Editing a nanobody against a nucleotidyltransferase domain protein

A phenylalanine on a helix is the most distinctive residue of this site. Its ring belongs to a hydrophobic patch bordered by strands and acidic side chains. The target was a polymerase beta nucleotidyltransferase domain-containing protein from uncultured Candidatus Thioglobus sp., and the binder was a 118-residue nanobody. All structures and binding outcomes described here were computed rather than measured.

Target sequence: MRISPEMRQYFKSACQNVEDKAFLFGSRANDSKRGGDIDVFILSNKHYDSDTVRTIRAKFMQKFGWQKLDLINWTFDEKNTFKDLVMDEAIEL

Starting nanobody: QVQLVESGGGLVQPGGSLRLSCVDSRSISDELVKNWYRQAPGKERELVAALFRSGSAVYADSVKGRFTISRDNAKNTVYLQMRDLKPEDTAVYYCNLSDPYDEGGGPWGQGTQVTVSS

In silico complex, binder last:
Amino acid sequence: MRISPEMRQYFKSACQNVEDKAFLFGSRANDSKRGGDIDVFILSNKHYDSDTVRTIRAKFMQKFGWQKLDLINWTFDEKNTFKDLVMDEAIEL
Amino acid sequence: QVQLVESGGGLVQPGGSLRLSCVDSRSISDELVKNWYRQAPGKERELVAALFRSGSAVYADSVKGRFTISRDNAKNTVYLQMRDLKPEDTAVYYCNLSDPYDEGGGPWGQGTQVTVSS
Repeated sequence: MRISPEMRQYFKSACQNVEDKAFLFGSRANDSKRGGDIDVFILSNKHYDSDTVRTIRAKFMQKFGWQKLDLINWTFDEKNTFKDLVMDEAIEL
Repeated sequence: QVQLVESGGGLVQPGGSLRLSCVDSRSISDELVKNWYRQAPGKERELVAALFRSGSAVYADSVKGRFTISRDNAKNTVYLQMRDLKPEDTAVYYCNLSDPYDEGGGPWGQGTQVTVSS
């Protein structure tokens, strides 16, 4: 896993509830070199509203500079094929 | 009005390669997940590959290491490069654009037939 401790903490603190969990997937989950795109999803009991997700992404860019970020929120129990596929490679932050 | 056009299918021998293309007459949004699905006779449509906004791709286990999804934004085109094709890859292949929160909700193309036969 290759993200800075500061980025890791950012995504953990961005979780809206104490039970929420953040995960890294994609190239950075597989020890890619720095400078790769960042792919994160957050699991929660209920979907975040779109303004919440947009704010998390915007504040990330303000704090860490422009980088391509996939930020997705899914619920723990929802059925979603994209979720299932990314879970196979995901690493909890 | 919205039209996704798949092409590149055909008849190929086992072990062969094909590259599928999907063109949208509008600009393909960077915000949408670009997907390839397939449907074999008598089976449900299944997700084969998805390309997320960041450029990260995920694949069904049955095609990992053999298929590659990519895009060319200048051409409004999504590709599926298929290598080491097997008879079980025989299906109609569809491209789709979707929101990661609402899979399967975007527009669908007409599909392109891929047949792998000795």

In the starting model, that phenylalanine, target Phe82, was surrounded by binder Val33 and Asn35 of CDR1, Leu47 of the framework, Ala50 and Phe52 of CDR2, and Glu103 of CDR3. Binder Ser54 and Ser56 hydrogen-bonded to target Asp39, while binder Pro100 and Tyr101 lay along the target strand carrying Ile72. Each trial began from the current lead, the best design up to that point.

Trial 1. The F52S variant was predicted to lose affinity. Binder Phe52 had rested against target Ile72, Phe82 and Val86, and with serine in its place the nanobody could not be positioned reliably. Removing a large ring probably left this hydrophobic surface poorly covered in the starting design, which remained the current lead.

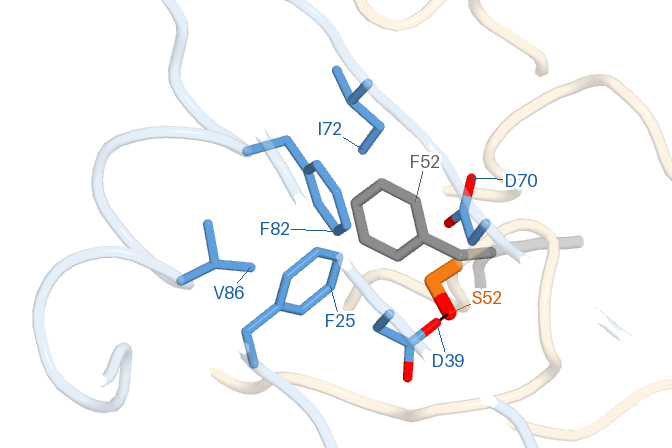
F52S is shown near target Asp39, Ile72, Phe82 and Val86, with the old side chain gray, the new one orange and target residues blue. Here and below, any dashes link polar atoms that lie close in one sampled model; the text counts only contacts that most of the models share.

Trial 2. When E103M was modeled, the complex was destabilized. Binder Glu103 had contacted target Asn80, Thr81 and Phe82, hydrogen-bonding to both the side chain and the backbone of Thr81. Methionine cannot reproduce those bonds, which may have mattered in this setting, although the model gave no dependable arrangement to inspect. The edit was dropped.

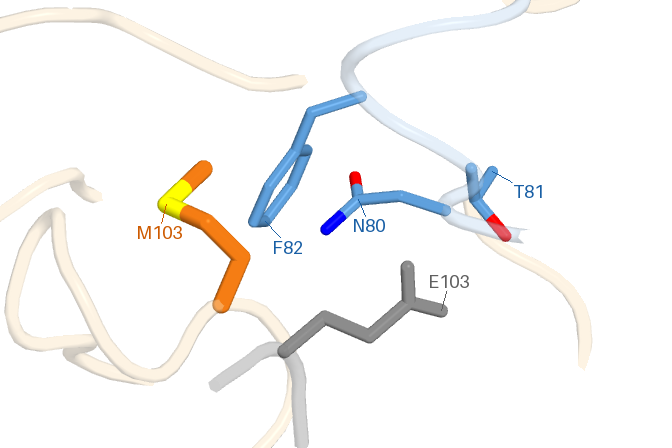
E103M is laid onto the earlier design's pose beside target Asn80, Thr81 and Phe82.

Trial 3. The pair N35Y and S54D amounted to a predicted setback. Binder Asn35 had touched target Phe82, and binder Ser54 had lain against target Asp37 while bonding to Asp39. The variant's placement was uncertain. An aspartate could be repelled by those acidic neighbors, and a tyrosine could crowd the target's ring, but the effects were not separated. Neither edit was kept.

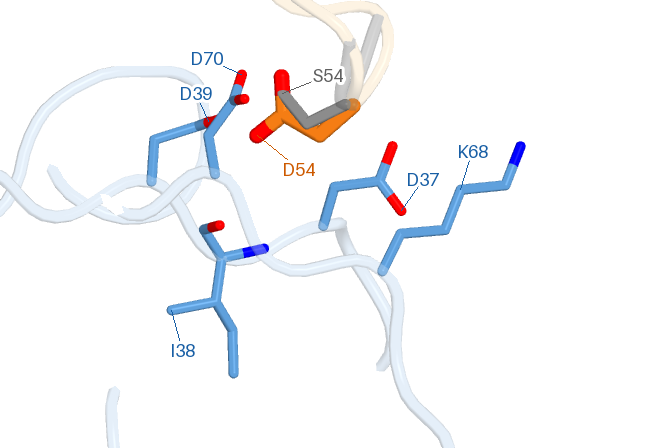
S54D is superimposed on the earlier pose near target Asp37, Asp39, Lys68 and Asp70.

Trial 4. Relative to the current lead, F52Q, S56N and E103G weakened the predicted association. Together they removed the binder's ring from the hydrophobic patch, replaced a hydroxyl bonded to target Asp39, and deleted the side chain bonded to target Thr81. No well-defined complex emerged. Any of these losses could have contributed, and the set was discarded.

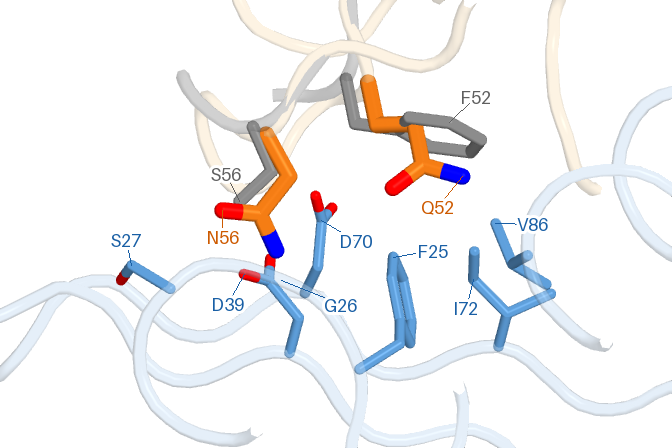
F52Q and S56N are laid onto the earlier pose among target Phe25, Ser27, Asp39, Ile72 and Val86.

Trial 5. The computed expectation for R53K, S56R and Y59V was weaker binding. Binder Arg53 had bonded to the backbone of target Leu69, despite lying near the like charge of target Arg57. Binder Ser56 had bonded to target Asp39, whereas binder Tyr59 only grazed target Leu85. Arginine at position 56 might complement the aspartate's charge yet be too long for the space, though no reliable geometry was available to check this. The current lead stood.

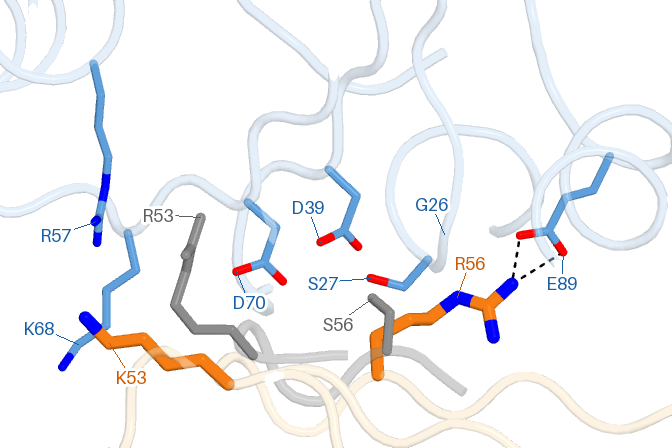
S56R and R53K are shown with target Ser27, Asp39, Arg57 and Asp70.

Trial 6. With A50L introduced, the predicted affinity rose. Binder Ala50 had reached only target Phe82, but leucine extended to Leu85 as well, and nearby binder Val58 gained contact with target Val86. The longer nonpolar side chain probably filled spare room against the hydrophobic face of the helix. This variant became the current lead.

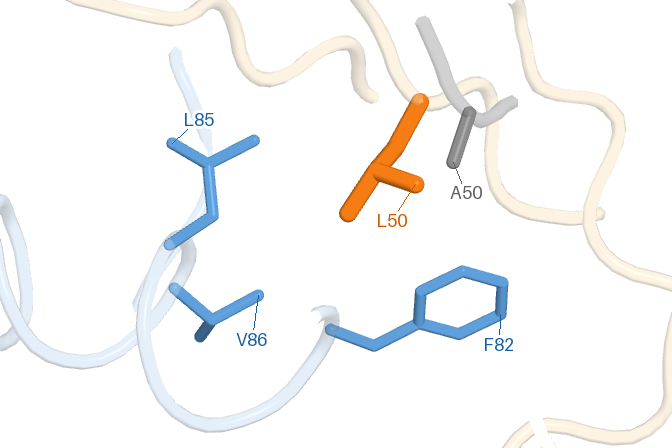
A50L is shown beside target Phe82, Leu85 and Val86.

Trial 7. The E103M variant of the new lead was predicted to lose a great deal of affinity. With Leu50 present, binder Glu103 had bonded to the backbones of target Thr81 and Phe82 and to the Thr81 side chain. A carboxylate suits the exposed backbone amides at the start of a helix, and this design apparently still depended on that anchor. The variant had no trustworthy placement and was set aside.

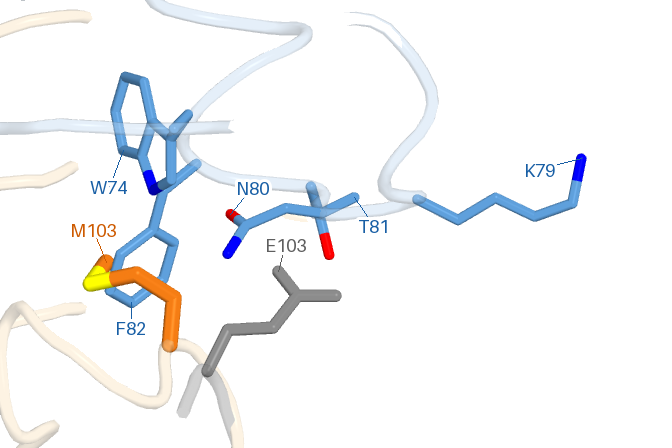
E103M is overlaid on the earlier pose near target Trp74, Asn80, Thr81 and Phe82.

Trial 8. When R53L, S54K and E103L were modeled, the complex was greatly destabilized. The side chain of binder Arg53 had bonded to the backbone of target Leu69, binder Ser54 to target Asp39 and Asp70, and binder Glu103 to the start of the target helix. Leucine side chains cannot form such bonds, and lysine is much longer than serine. Disturbing several polar anchors at once plausibly explained why no clear binding mode was found. The edits were rejected.

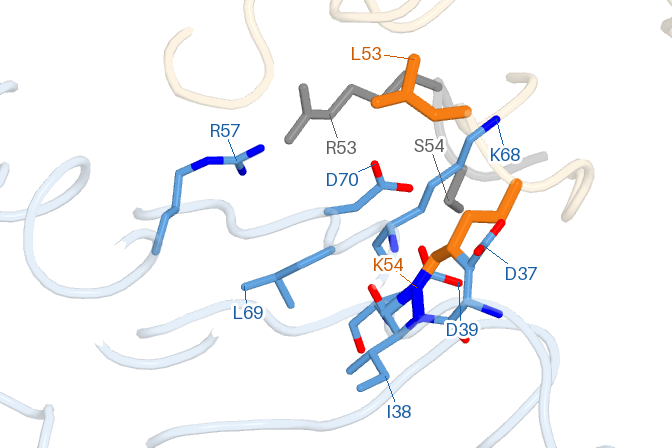
S54K and R53L are shown among target Asp37, Asp39, Arg57, Leu69 and Asp70.

Trial 9. The combination of F52S and E103M amounted to a large predicted improvement. Binder position 52 gave up packing against target Phe25, Ile72 and Val86 and gained a hydrogen bond to Asp39. Binder Met103 lay against target Asn80 and Phe82 without the glutamate's hydrogen bonds, while framework Tyr37 took up a bond to target Thr81. Binder Arg53 gained packing and a backbone hydrogen bond with target Asp70, as binder Ser54 lost its own backbone bond to that residue. Binder Asn35 and Leu47 lost contact with target Phe82. Each edit had been unfavorable alone, so their value depended on context. One interpretation is that, with Leu50 covering the helix, removing the bulky ring let the nanobody settle into a position that suited methionine. F52S had not been tried alone alongside Leu50, however, so its share was unknown. Both edits were carried forward.

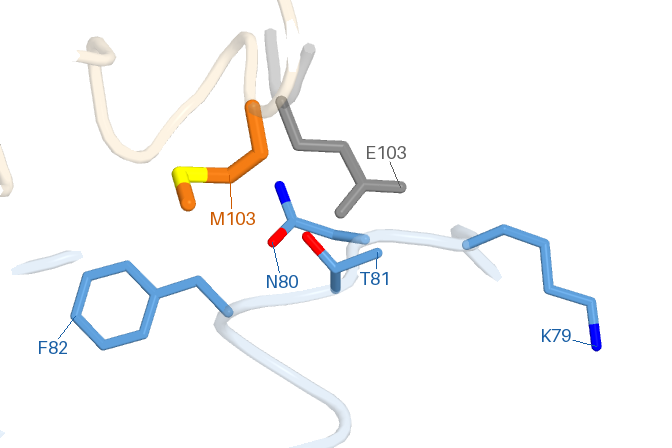
E103M is shown with target Lys79, Asn80, Thr81 and Phe82.

Trial 10. Compared with the current lead, E31L, V33T and D99S strengthened the predicted association. Binder Thr33, similar in shape to valine, stayed against target Phe82. Binder positions 31 and 99 had no persistent target contact before or after. Elsewhere, binder Val58 gained contact with target Phe25, and binder Met103 lost contact with target Asn80. Shedding negative charge might help near an acidic site, but the contacts did not clearly explain the gain or single out an edit. All three entered the current lead.

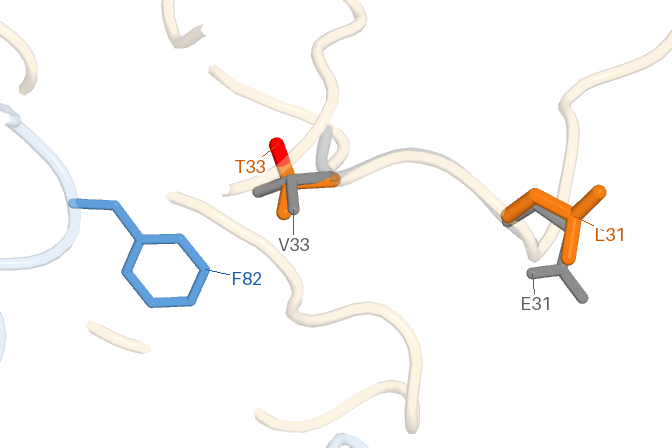
V33T and E31L are shown with target Phe82.

Trial 11. The expectation from modeling G55N was that binding would stay about the same. Binder Gly55 had only brushed target Asp37, and asparagine made similarly marginal contact with Asp37 and Lys68. This position at the rim seemed to have room for a side chain but little to offer it. Glycine was retained.

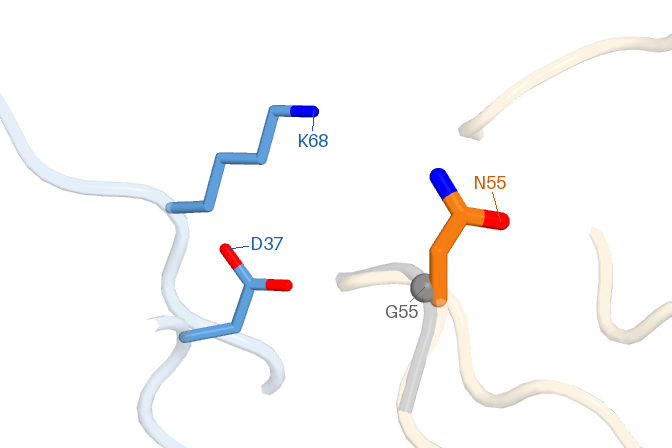
G55N is shown near target Asp37 and Lys68.

Trial 12. With S52A introduced, the predicted affinity fell. Binder Ser52 had hydrogen-bonded to target Asp39, whereas alanine merely skimmed target Phe25, Asp39, Asp70 and Phe82. Because the edit removed only a hydroxyl, it suggested that serine contributed through its hydrogen bond in this design and that small size alone was insufficient. Ser52 stayed.

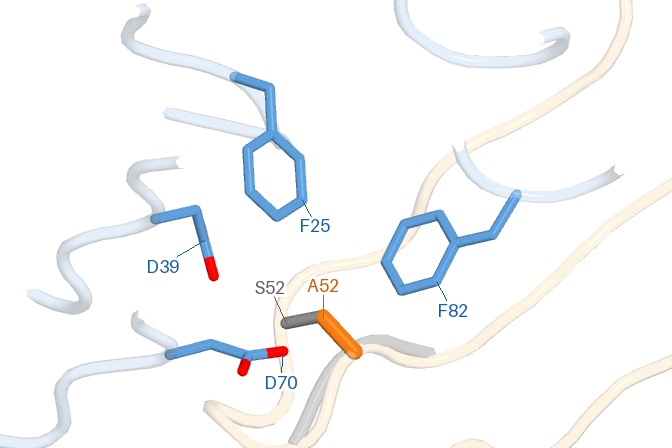
S52A is shown among target Phe25, Asp39, Asp70 and Phe82.

Trial 13. The variant carrying G55N and D102N was predicted to keep roughly the same affinity. Binder Asn55 scarcely reached target Lys68, and binder position 102 made no lasting target contact as either aspartate or asparagine. Removing a negative charge from the binder therefore did not appear to be helpful everywhere. The current lead was unchanged.

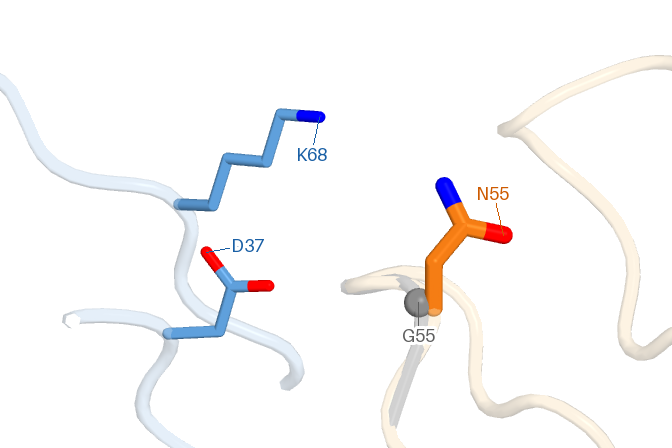
G55N is shown alongside target Asp37 and Lys68.

Trial 14. When Y101F was modeled, the complex was severely destabilized. Binder Tyr101 had lain against target Ile72 and Asn73 and hydrogen-bonded to the Asn73 backbone. Phenylalanine preserved the ring and lacked only the hydroxyl, yet the nanobody no longer had a well-defined position. That hydroxyl probably helped fasten CDR3 to the target strand, and tyrosine was kept.

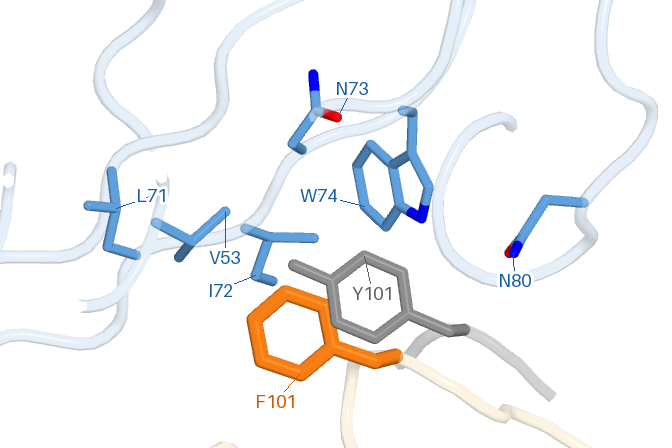
Y101F is shown near target Leu71, Ile72, Asn73 and Trp74.

Trial 15. Together, V58L, P100F and Y101I were a large predicted setback. Binder Val58 had fitted against target Phe25, Leu85 and Val86. Binder Pro100 had contacted target Ile72 and Phe82, with its backbone bonded to Trp74 and Asn80. The new contacts could not be assigned reliably. Loss of the binder's Tyr101 hydroxyl might have sufficed, judging from trial 14, so the effects of enlarging positions 58 and 100 remained unresolved. None of the edits was adopted.

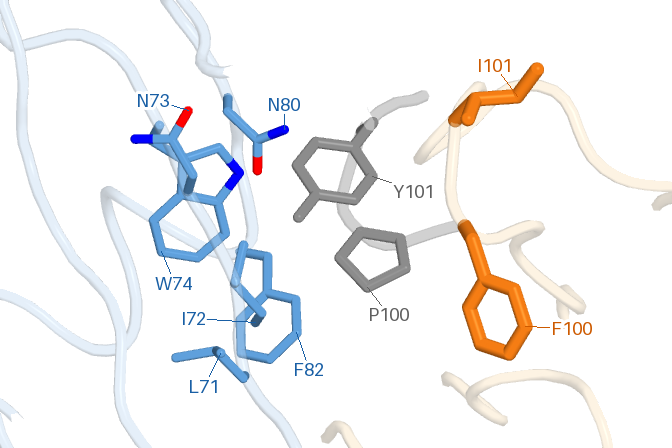
P100F and Y101I are laid onto the earlier pose beside target Ile72, Asn73, Trp74, Asn80 and Phe82.

Trial 16. Relative to the current lead, L50Y, S52G and Y101L greatly weakened the predicted association. A bulky ring replaced the binder leucine that had fitted against target Phe82 and Leu85, and the hydroxyls bonded to target Asp39 and Asn73 were removed. No credible arrangement resulted. Each hydroxyl loss had already been unfavorable alone, so the result said little about tyrosine at position 50. The variant was discarded.

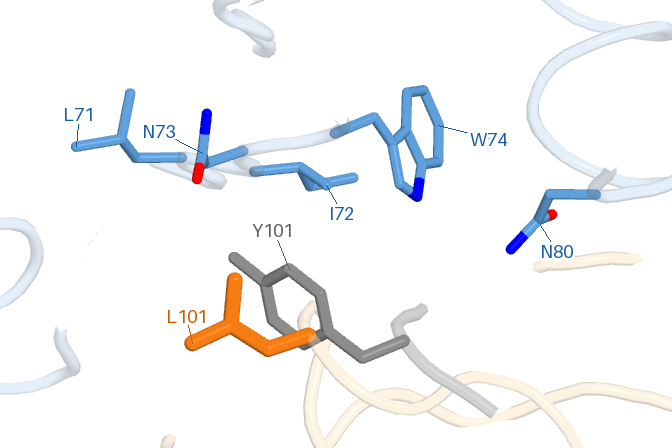
Y101L is shown with target Leu71, Ile72, Asn73 and Trp74.

The best design overall came from trial 10 and carried E31L, V33T, A50L, F52S, D99S and E103M. It was predicted to bind far better than the starting nanobody, although confidence in its modeled interface was only moderate.

Final nanobody: QVQLVESGGGLVQPGGSLRLSCVDSRSISDLLTKNWYRQAPGKERELVALLSRSGSAVYADSVKGRFTISRDNAKNTVYLQMRDLKPEDTAVYYCNLSSPYDMGGGPWGQGTQVTVSS

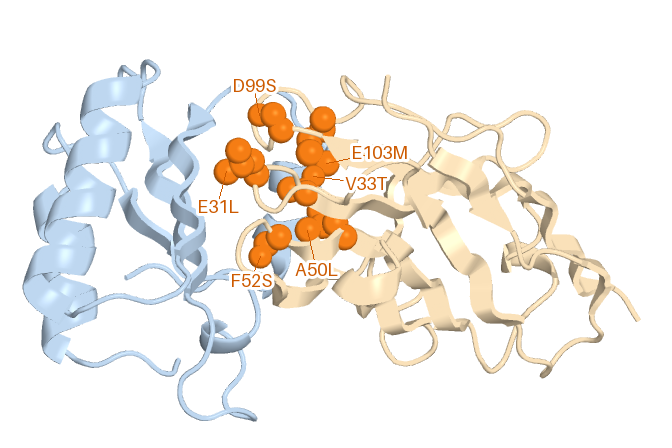
The whole final complex is shown with the target pale blue, the binder pale orange and the side chains that differ from the start as orange spheres.

For this target, the predictions favored a binder that covered the hydrophobic patch with moderately sized side chains. Binder Leu50 against target Phe82 and Leu85 had the most direct support. Binder Thr33, Pro100 and Met103 also surrounded target Phe82, while binder Leu47 and Val58 extended the coverage along the helix. Methionine at 103 and serine at 52 were favored only when present together with Leu50, so these residues are best treated as a set.

Around the patch, the predictions favored well-placed hydroxyls: small serines at binder positions 52, 54 and 56 facing target Asp39, and tyrosine at 101 reaching the backbone of target Asn73. The final model also held salt bridges from binder Arg53 to target Asp70 and from binder Lys64 to target Glu89, neither tested in isolation. Binder positions 55 and 102 tolerated asparagine without predicted benefit. The clearest changes to avoid were removal of the hydroxyl at 101 or 52 and replacement of Glu103 while Phe52 remained. Charged or larger residues at 54 and 56 were also disfavored, though they were tried only alongside other edits.